# Nanobody variants against an outer-membrane lipoprotein carrier protein

The target was the outer-membrane lipoprotein carrier protein from Betaproteobacteria.

Target sequence: MKLKFQILCICVAWLGHASLAFAQSNADAIESLRQFLLLTNSGRAQFTQVVSSPAKAGQTPRLKTSSGTFEFQKPQQFRFAYQKPFVQTIVADGQSLWLYDADLNQVTVRKQSQMLGQTPAALIASSGDLKALQAEFNLAADPDAEGLHWVRATPKQSDGAVQWLRVGLTAANAASQNVPVLSALEIVDGLGQTSRLNFQKFEVNVKLTSDTFQFKVPTGAQVIRP

Starting nanobody, numbered sequentially along the chain: DVQLQESGGGLVQAGGSLRLSCAASGSTFSINSMGWWRQAPGKEREFVARIFRGGNSKLADSVKGRFTISIDSAENTLALQMNRLKPEDTAVYYCFAMGLIQYWGQGTQVTVSS

This is the structural model for those sequences.
């Protein structure tokens, strides 16, 4: 009777441990995103972007690579500087979004509030908290993969252009002072094209001046306000 | 976000013409410029042409005088008129748009036979 009861308790404890591990893994992904948003007020990273189009059967997927730098500062300020294959600078100053094409020396200016849902990486990085993201997205944990915690974000308002995106955060460890860090963003569009951003050398809470997010129109640039 | 759909590819004999189209849909007011890239088998991706919504354009040297790029700003429809096609123009042609992020179409095959 004691041995049969001990075996039953061990099996129940074993099943309970499995259930707790699964629940903790899901909580770890969402909690990692919450901690990143809470603990990070500014940041700087390098990025590589790979766009993969679906291949026909028997063919290798076609890949298109770009790269640049990303900087942000809460609230709602960010800078994307694409360096390859085209030089393009995108600056959000908190009120306006500036899109600069260096090759054509042309600037487009739009209200930042009208663009909020169209920059998922910048929205995620520059959001005030998890609640702000949940206003625009349904969030769910995906399984851990590639050494990252993954959060899937599905837009609440579907326009068919984006099916979903995923945010990959570095698992907290001693090297990161137990602070999660944004490591990857994956976007899947309505045609199955995947856009993957990988962030390198992510510096959290870096000291940035206000000038970083104040776009200065270059001499001779044509400015268009659509 | 933005979706790009190419059309107008096909098989044509050398010296012939094709017109490629690219329709942009979704949140298209964020698009600043559109263009075309191509990739031939076994080669690196090559710039072909780009146009800003204000009408300024740039073409690769290899296609100047043969290709014309245009955009219907009211309909966000990009076109590439390709004249005097050569076998070396054989490639997959990709529509490309620059906005808040870089957008790519799935590509359309152009094959120029001798």
């Amino acid at each position: 009777m004691k041995l049969k009861f001990q075996i039953l308790c061990i099996c129940v404890a074993w099943l309970g441990h499995a259930s707790l591990a699964f629940a903790q893994s899901n909580a770890d992904a969402i909690e990692s995103l919450r901690q990143f948003l809470l603990l990070t007020n500014s940041g700087r990273a390098q990025f590589t972007q790979v766009v993969s189009s679906p291949a026909k059967a028997g063919q290798t997927p076609r890949l298109k690579t770009s790269s640049g730098t990303f900087e942000f500062q809460k609230p709602q300020q960010f800078r994307f500087a694409y360096q390859k294959p085209f030089v393009q600078t995108i600056v959000a100053d908190g009120q306006s979004l500036w899109l600069y094409d260096a090759d054509l020396n042309q600037v487009t200016v739009r209200k930042q509030s009208q663009m909020l849902g169209q920059t998922p990486a910048a929205l995620i990085a520059s959001s005030g908290d998890l609640k702000a993201l949940q206003a625009e997205f349904n969030l769910a944990a995906d399984p851990d993969a590639e050494g990252l915690h993954w959060v899937r974000a599905t837009p609440k308002q579907s326009d068919g252009a984006v099916q979903w995106l995923r945010v990959g955060l570095t698992a907290a460890n001693a090297a990161s002072q137990n602070v999660p860090v944004l490591s990857a963003l994956e976007i899947v569009d309505g045609l199955g094209q995947t856009s993957r951003l990988n962030f390198q050398k992510f510096e959290v809470n870096v000291k940035l001046t206000s000038d970083t997010f104040q776009f200065k129109v270059p001499t001779g640039a044509q400015v268009i306000r659509p | 976000d933005v979706q790009l759909q190419e059309s107008g590819g096909g098989l044509v004999q050398a010296g012939g013409s094709l017109r490629l189209s690219c329709a942009a849909s979704g949140s298209t007011f964020s698009i600043n410029s559109m263009g075309w890239w191509r990739q031939a088998p076994g080669k690196e991706r090559e710039f072909v042409a780009r146009i800003f919504r204000g009408g300024n354009s740039k073409l690769a040297d290899s296609v100047k005088g043969r290709f014309t790029i245009s955009i219907d700003s009211a309909e966000n429809t990009l076109a590439l008129q390709m004249n005097r096609l050569k076998p070396e123009d054989t490639a997959v042609y990709y529509c490309f748009a620059m906005g808040l992020i870089q957008y790519w179409g799935q590509g359309t095959q152009v094959t120029v036979s001798s």

All structures and binding outcomes here were predicted by computation, not measured.

## Ser27Asp

Ser27Asp, in CDR1, left predicted affinity about unchanged. The serine had hydrogen bonded to target Gln118 and Asp159. Aspartate kept only the Gln118 bond, as might be expected of an acidic side chain facing another, and the binder's Phe29 and Ser30 lost some packing. These contacts seemed to matter little, and the starting design remained the current lead.

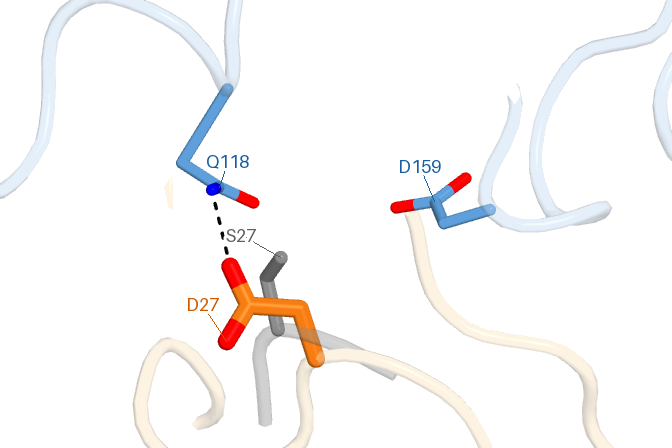
Ser27Asp beside target Gln118 and Asp159, with the old side chain in gray, the new one in orange and target residues in blue. In every panel, a dashed line is a polar contact in that particular model; only those that persist from model to model count as bonds in the text.

## Ile101Leu

In terms of predicted binding, Ile101Leu in CDR3 was a large improvement over the current lead. Isoleucine had only grazed target Tyr82 and Ile187, and leucine made similarly faint contact with these and with Gln49 and Gln88. Elsewhere, the binder's Arg50 gained packing on target Asp103, and the binder's Gln106 formed a backbone hydrogen bond to target Arg62.

Moving the side-chain branch away from the backbone may have let CDR3 settle more comfortably, but the contacts did not explain so large a gain. Leu101 was carried forward.

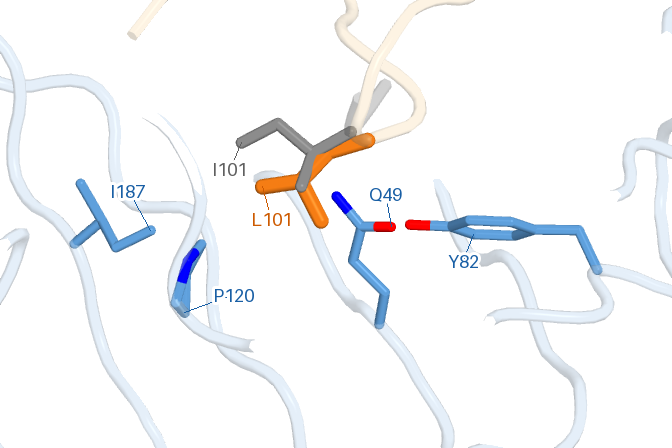
Ile101Leu near target Gln49, Tyr82, Pro120 and Ile187.

## Gly54Asn and Gln102Arg

According to the prediction, Gly54Asn in CDR2 together with Gln102Arg in CDR3 made the binder far worse at holding the target. No reliable binding arrangement emerged. Gly54 had made no steady contact, whereas Gln102 had been well connected. Its backbone hydrogen bonded to target Gln49 and Tyr82, and it also bonded to Ser66 and the Phe86 backbone while packing against Tyr82 and Phe86. This variant could not separate the two changes, and neither was kept.

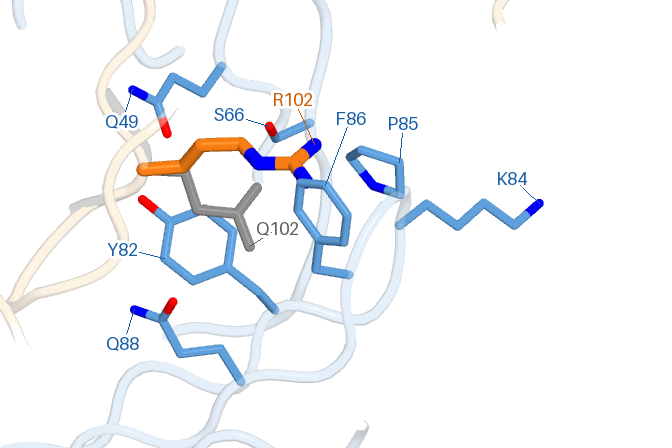
Gln102Arg, with the variant overlaid on the earlier pose, among target Gln49, Ser66, Tyr82 and Phe86.

## Gln102Arg

On its own, Gln102Arg sharply lowered predicted affinity, and the binder could not be placed with confidence. This change was therefore enough to account for the preceding result. Glutamine's neutral amide can both donate and accept hydrogen bonds, while arginine is longer, charged and only donates through its side chain. In this background it may have been unable to replace the network around target Ser66, Tyr82 and Phe86. The current lead stood.

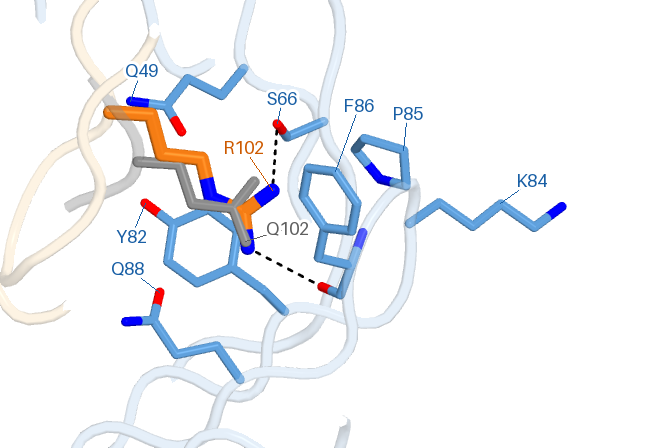
Gln102Arg with target Gln49, Ser66, Tyr82, Pro85 and Phe86.

## Arg50Lys

Arg50Lys, in CDR2, was a step forward in predicted binding. Both residues formed salt bridges with target Asp101 and Asp103. Arginine had packed on Phe86 and Asp103, while lysine packed on Asp101, Asp103 and Leu104. The binder's Phe52 also gained contact with target Asp101.

Lysine's compact charged tip may have fitted this acidic patch more closely than the broad guanidinium group did. Lys50 joined Leu101 in the current lead.

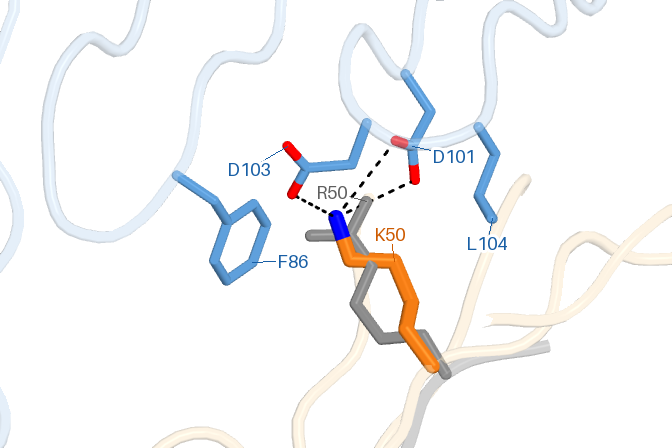
Arg50Lys beside target Phe86, Asp101, Asp103 and Leu104.

## Gly54Asn and Gln102Arg with Lys50

The model found the binder far worse at holding the target when Gly54Asn and Gln102Arg were added to the Lys50 lead. It gave no trustworthy pose. In the current lead, Gly54 only brushed target Gln222 and Ile224, while Gln102 had extended its hydrogen bonding to target Gln88. Lys50 evidently did not make the pair tolerable, and both changes were dropped.

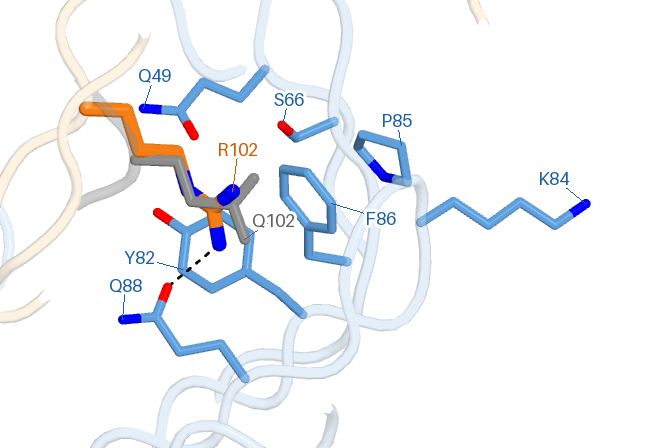
Gln102Arg with target Ser66, Tyr82, Phe86 and Gln88.

## Asn56Val

Asn56Val, in CDR2, kept predicted affinity about where it was. Asparagine had packed on target Gln106 and bonded to it through the binder's backbone. Valine preserved the packing without the bond, and the binder's Phe52 lost contact with target Asp101 and Leu104. The position appeared to accept either a polar or a small hydrophobic side chain. The current lead retained Asn56.

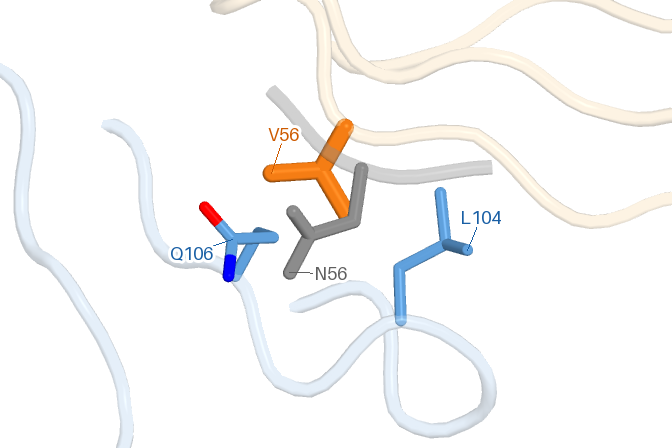
Asn56Val next to target Leu104 and Gln106.

## Met98Phe

For predicted binding, Met98Phe in CDR3 was a step backward from the current lead. Methionine had lain against target Phe86, Gln88 and Asp101. Phenylalanine kept Phe86 and Gln88 but not Asp101, and the binder's Asp1 and Ser27 each lost a contact. A flexible side chain may have followed this surface better than a rigid ring, even with an aromatic target residue nearby. Met98 stayed.

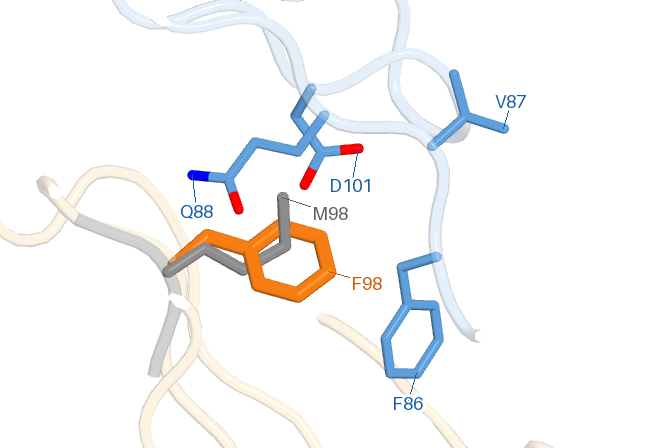
Met98Phe against target Phe86, Val87, Gln88 and Asp101.

## Phe52Leu and Leu101Ser

According to the prediction, Phe52Leu in CDR2 with Leu101Ser in CDR3 weakened the binder's hold on the target. Phe52 had covered target Asp101, Leu104, Gln106, Val107 and Ile224, of which the smaller leucine reached only Leu104 and Gln106. The binder's Leu101 had by now settled against target Leu197. Serine exchanged that packing for hydrogen bonds to target Gln49 and Tyr82, while the neighboring binder residue Gln102 lost its backbone bond to Tyr82.

The new polar contacts apparently did not repay the lost packing, although the cost could not be assigned to either change. Neither was kept.

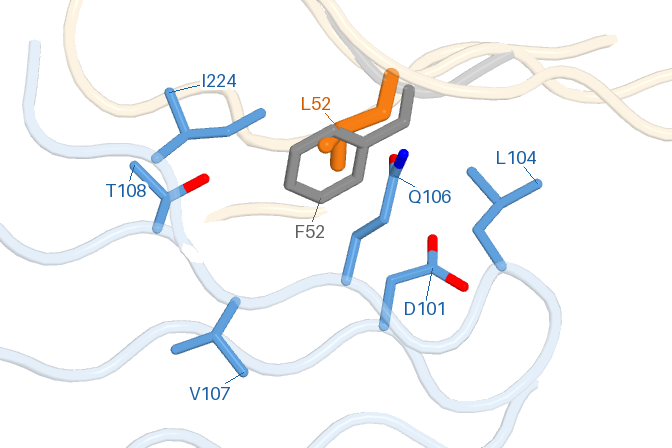
Phe52Leu near target Asp101, Leu104, Gln106, Val107 and Ile224.

## Asn32Asp and Gln102Arg

Asn32Asp in CDR1, combined with Gln102Arg, greatly lowered predicted affinity. The binder moved to a different pose. Asn32 had packed on target Leu99 and bonded to its backbone, whereas aspartate formed a salt bridge with target Arg110. Arg102 still touched target Phe86 but left the glutamine's hydrogen-bond network and paired with Asp101 and Asp103, the acidic residues that Lys50 engaged in the current lead.

The new salt bridges thus came with displacement from the original contacts. The separate effect of Asn32Asp remained unknown, and the variant was set aside.

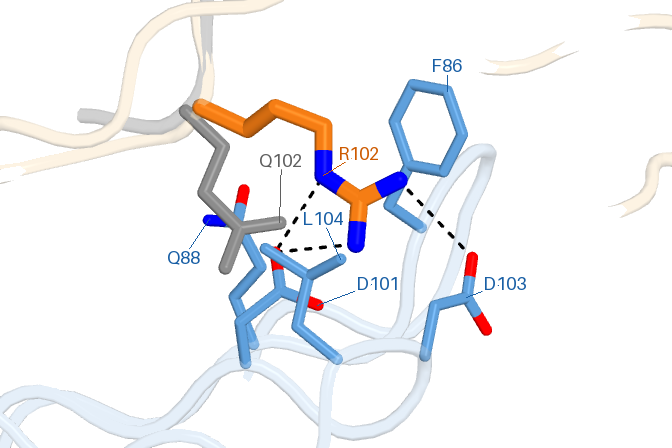
Gln102Arg, with the old binder overlaid on the new pose, near target Phe86, Asp101 and Asp103.

## Gly99Phe

In terms of modelled binding, Gly99Phe in CDR3 was a large step backward. Glycine had made a backbone hydrogen bond to target Gln88. Phenylalanine lost it and packed instead on target Leu99, Arg110 and Met115, while the binder's Asn32 lost its bond to the target Leu99 backbone. Making room for a side chain probably disturbed a close backbone approach that was worth more than the added hydrophobic contact. Gly99 was retained.

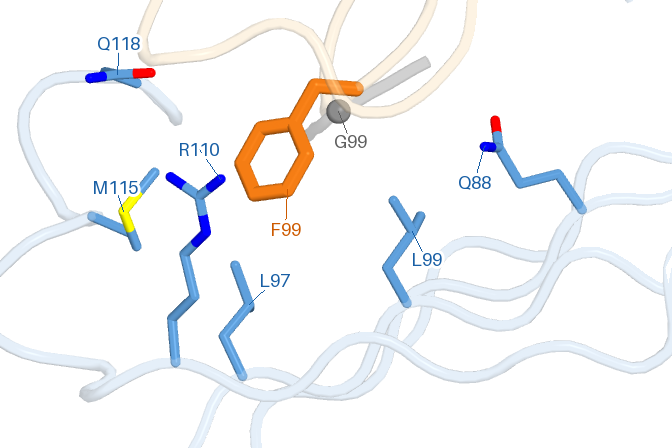
Gly99Phe among target Gln88, Leu99, Arg110 and Met115.

## Met98Phe and Gln102Arg

The prediction had Met98Phe with Gln102Arg making the binder much worse at holding the target. No dependable pose was found, so there were no new contacts to compare with the packing of Met98 and Gln102 around target Phe86. Each change had been unfavorable alone, and combining them brought no compensation. The current lead was unchanged.

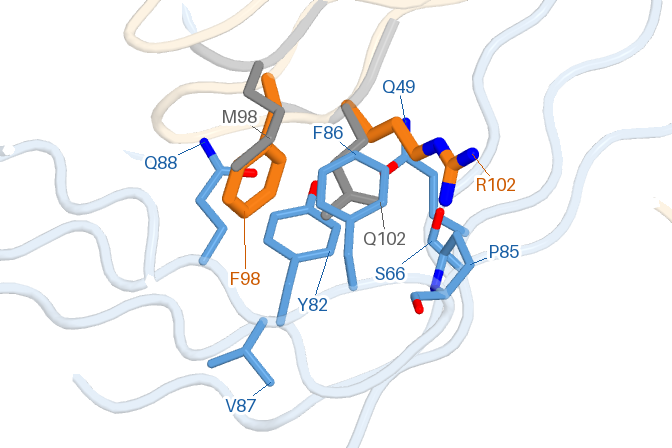
Gln102Arg and Met98Phe, with the variant overlaid on the earlier pose, near target Tyr82, Pro85, Phe86 and Gln88.

## Ser33Ile

Ser33Ile, in CDR1, reduced predicted affinity. The serine had hydrogen bonded to target Asp101, which isoleucine could only pack against. The binder's Asn32 also lost its bond to the target Leu99 backbone, although binder Lys58 gained a salt bridge with target Asp103. Replacing a hydroxyl partner with a bulky nonpolar group probably left the Asp101 carboxylate less well satisfied. Ser33 stayed.

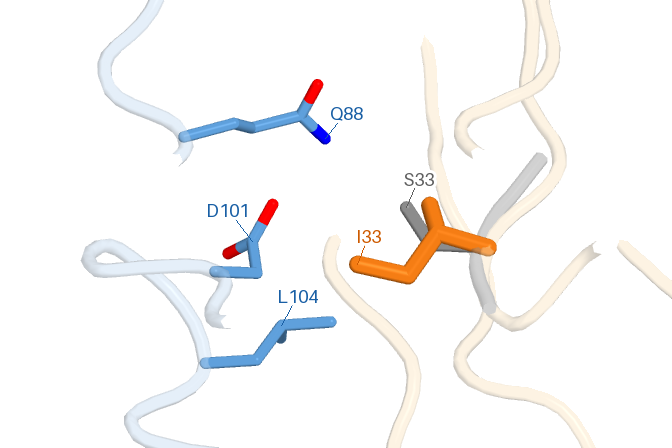
Ser33Ile beside target Gln88, Asp101 and Leu104.

## Phe52Trp

Phe52Trp was a setback for predicted binding relative to the current lead. Tryptophan kept the packing on target Leu104, Gln106 and Ile224 but lost Asp101 and Val107. The binder's Leu101 also came away from target Leu197, and new polar contacts from binder Asn56 and Lys58 did not compensate. The larger ring may have been unable to sit as closely against the strand carrying Val107. The change was not adopted.

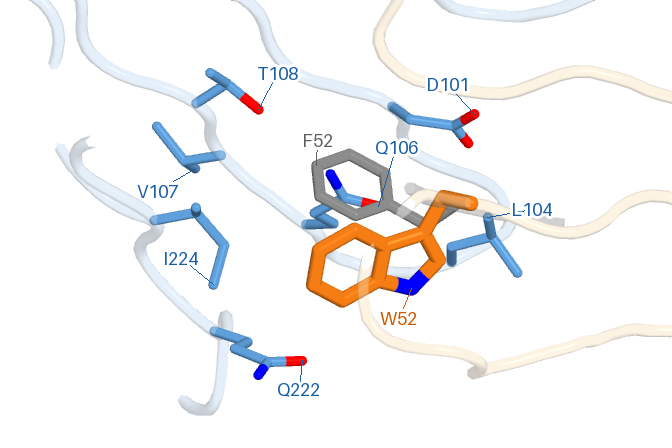
Phe52Trp against target Asp101, Leu104, Gln106, Val107 and Ile224.

## Ile51Trp

According to the prediction, Ile51Trp in CDR2 left the binder about as good at holding the target as before. Isoleucine had scarcely reached target Leu104, and tryptophan made no lasting contact. Nearby, the binder's Ser33 lost its bond to target Asp101, while binder Asn56 gained one to target Gln106. Position 51 probably pointed largely away from the interface, where extra bulk added nothing. The current lead kept Ile51.

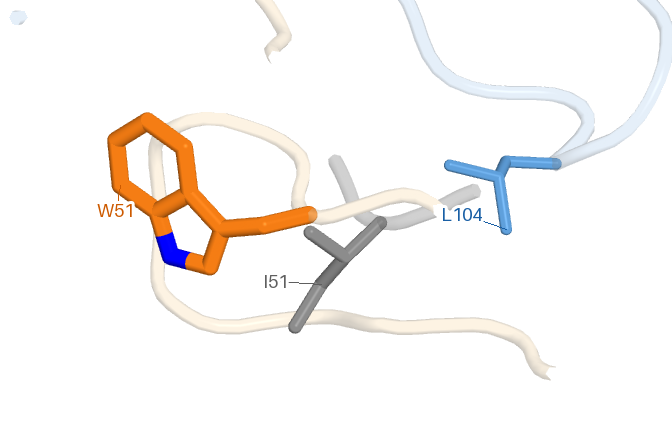
Ile51Trp with target Leu104.

## Phe52His and Gln102Arg

Phe52His together with Gln102Arg raised predicted affinity. Histidine gave up packing on target Asp101 and Ile224 but kept Leu104, Gln106 and Val107. It added hydrogen bonds to target Thr108 and to both the side chain and backbone of target Gln106. The binder's Gly54 and Asn56 also formed new bonds to target Gln106 and the Leu104 backbone, respectively.

Arg102 stayed at the site glutamine had occupied. It kept the backbone bond to target Gln49, packed on Ser66 and Tyr82, and bonded to the backbone of Pro85 and Phe86, though the bonds to Ser66, Tyr82 and Gln88 were lost.

Every earlier variant containing Arg102 had been far worse, so its effect seemed to depend on context. A small polar ring may have anchored CDR2 well enough for arginine to be accommodated. His52 was never tested alone, however, so the gain belonged to the pair. Both changes entered the current lead.

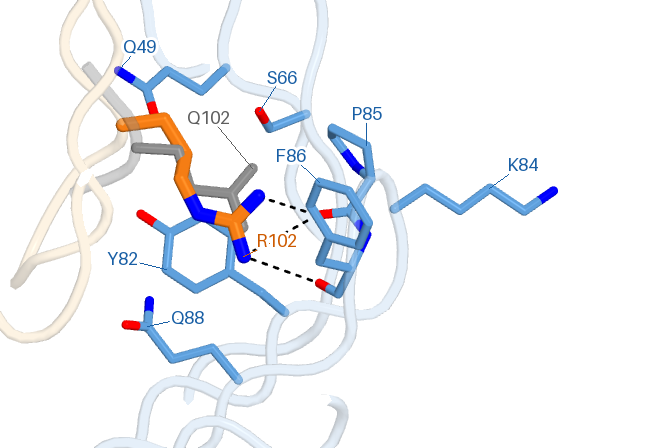
Gln102Arg among target Gln49, Ser66, Tyr82, Pro85 and Phe86.

## Gly99Ala

In terms of predicted binding, Gly99Ala was a step down from the current lead. The backbone hydrogen bond to target Gln88 disappeared, and alanine only lightly touched target Gln88, Ile90 and Leu99. The binder's Arg102 gained packing on target Phe86 but lost its contacts with Ser66 and the Pro85 backbone. As with phenylalanine, a side chain here seemed to disturb the CDR3 backbone, even when it was only a methyl group. Gly99 was kept.

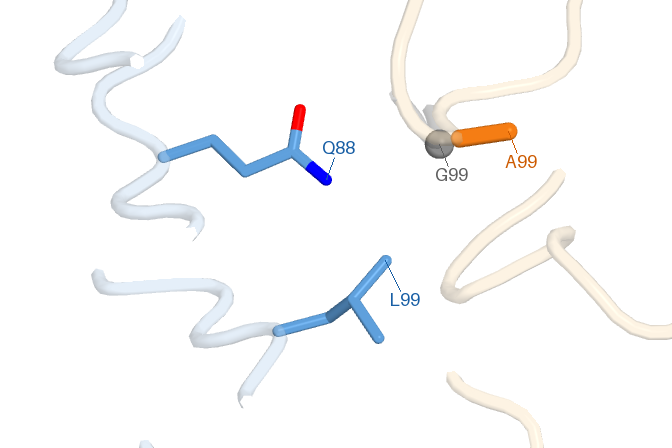
Gly99Ala near target Gln88 and Leu99.

## The final design

The best design carried Arg50Lys, Phe52His, Ile101Leu and Gln102Arg. It was predicted to bind far better than the starting nanobody, with a confidently modelled interface.

Final sequence: DVQLQESGGGLVQAGGSLRLSCAASGSTFSINSMGWWRQAPGKEREFVAKIHRGGNSKLADSVKGRFTISIDSAENTLALQMNRLKPEDTAVYYCFAMGLLRYWGQGTQVTVSS

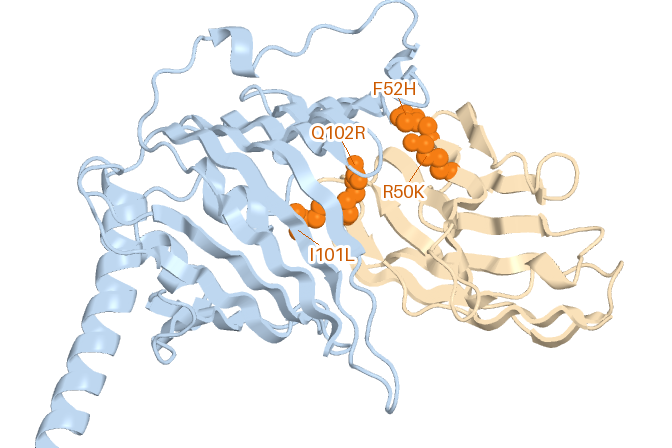
The final complex, with the target in pale blue, the binder in pale orange and the side chains changed from the start as orange spheres.

## What the predictions favored for this target

The predictions favored a closely fitted CDR3. Glycine at binder position 99 preserved the backbone bond to target Gln88, flexible Met98 lay against target Phe86, and Leu101 reached target Leu197. Position 102 needed a polar side chain that stayed near target Ser66, Tyr82 and Phe86. Glutamine served, while arginine was favored only alongside His52. The binder's Trp37, Phe47 and Phe96 completed the aromatic packing around target Phe86, though these positions were not varied.

The acidic patch at target Asp101 and Asp103 favored lysine over arginine at binder position 50, and a small hydrogen-bonding residue at 33. The target stretch from Leu104 to Thr108 suited a single ring at binder position 52, with histidine adding hydrogen bonds as part of the successful pair. Binder positions 27, 51 and 56 tolerated the changes tried without benefit.

The predictions argued against any side chain at binder position 99, bulkier residues at 33, 52 and 98, and Arg102 without His52. Extra salt bridges or packing did not help when they displaced the existing backbone hydrogen bonds.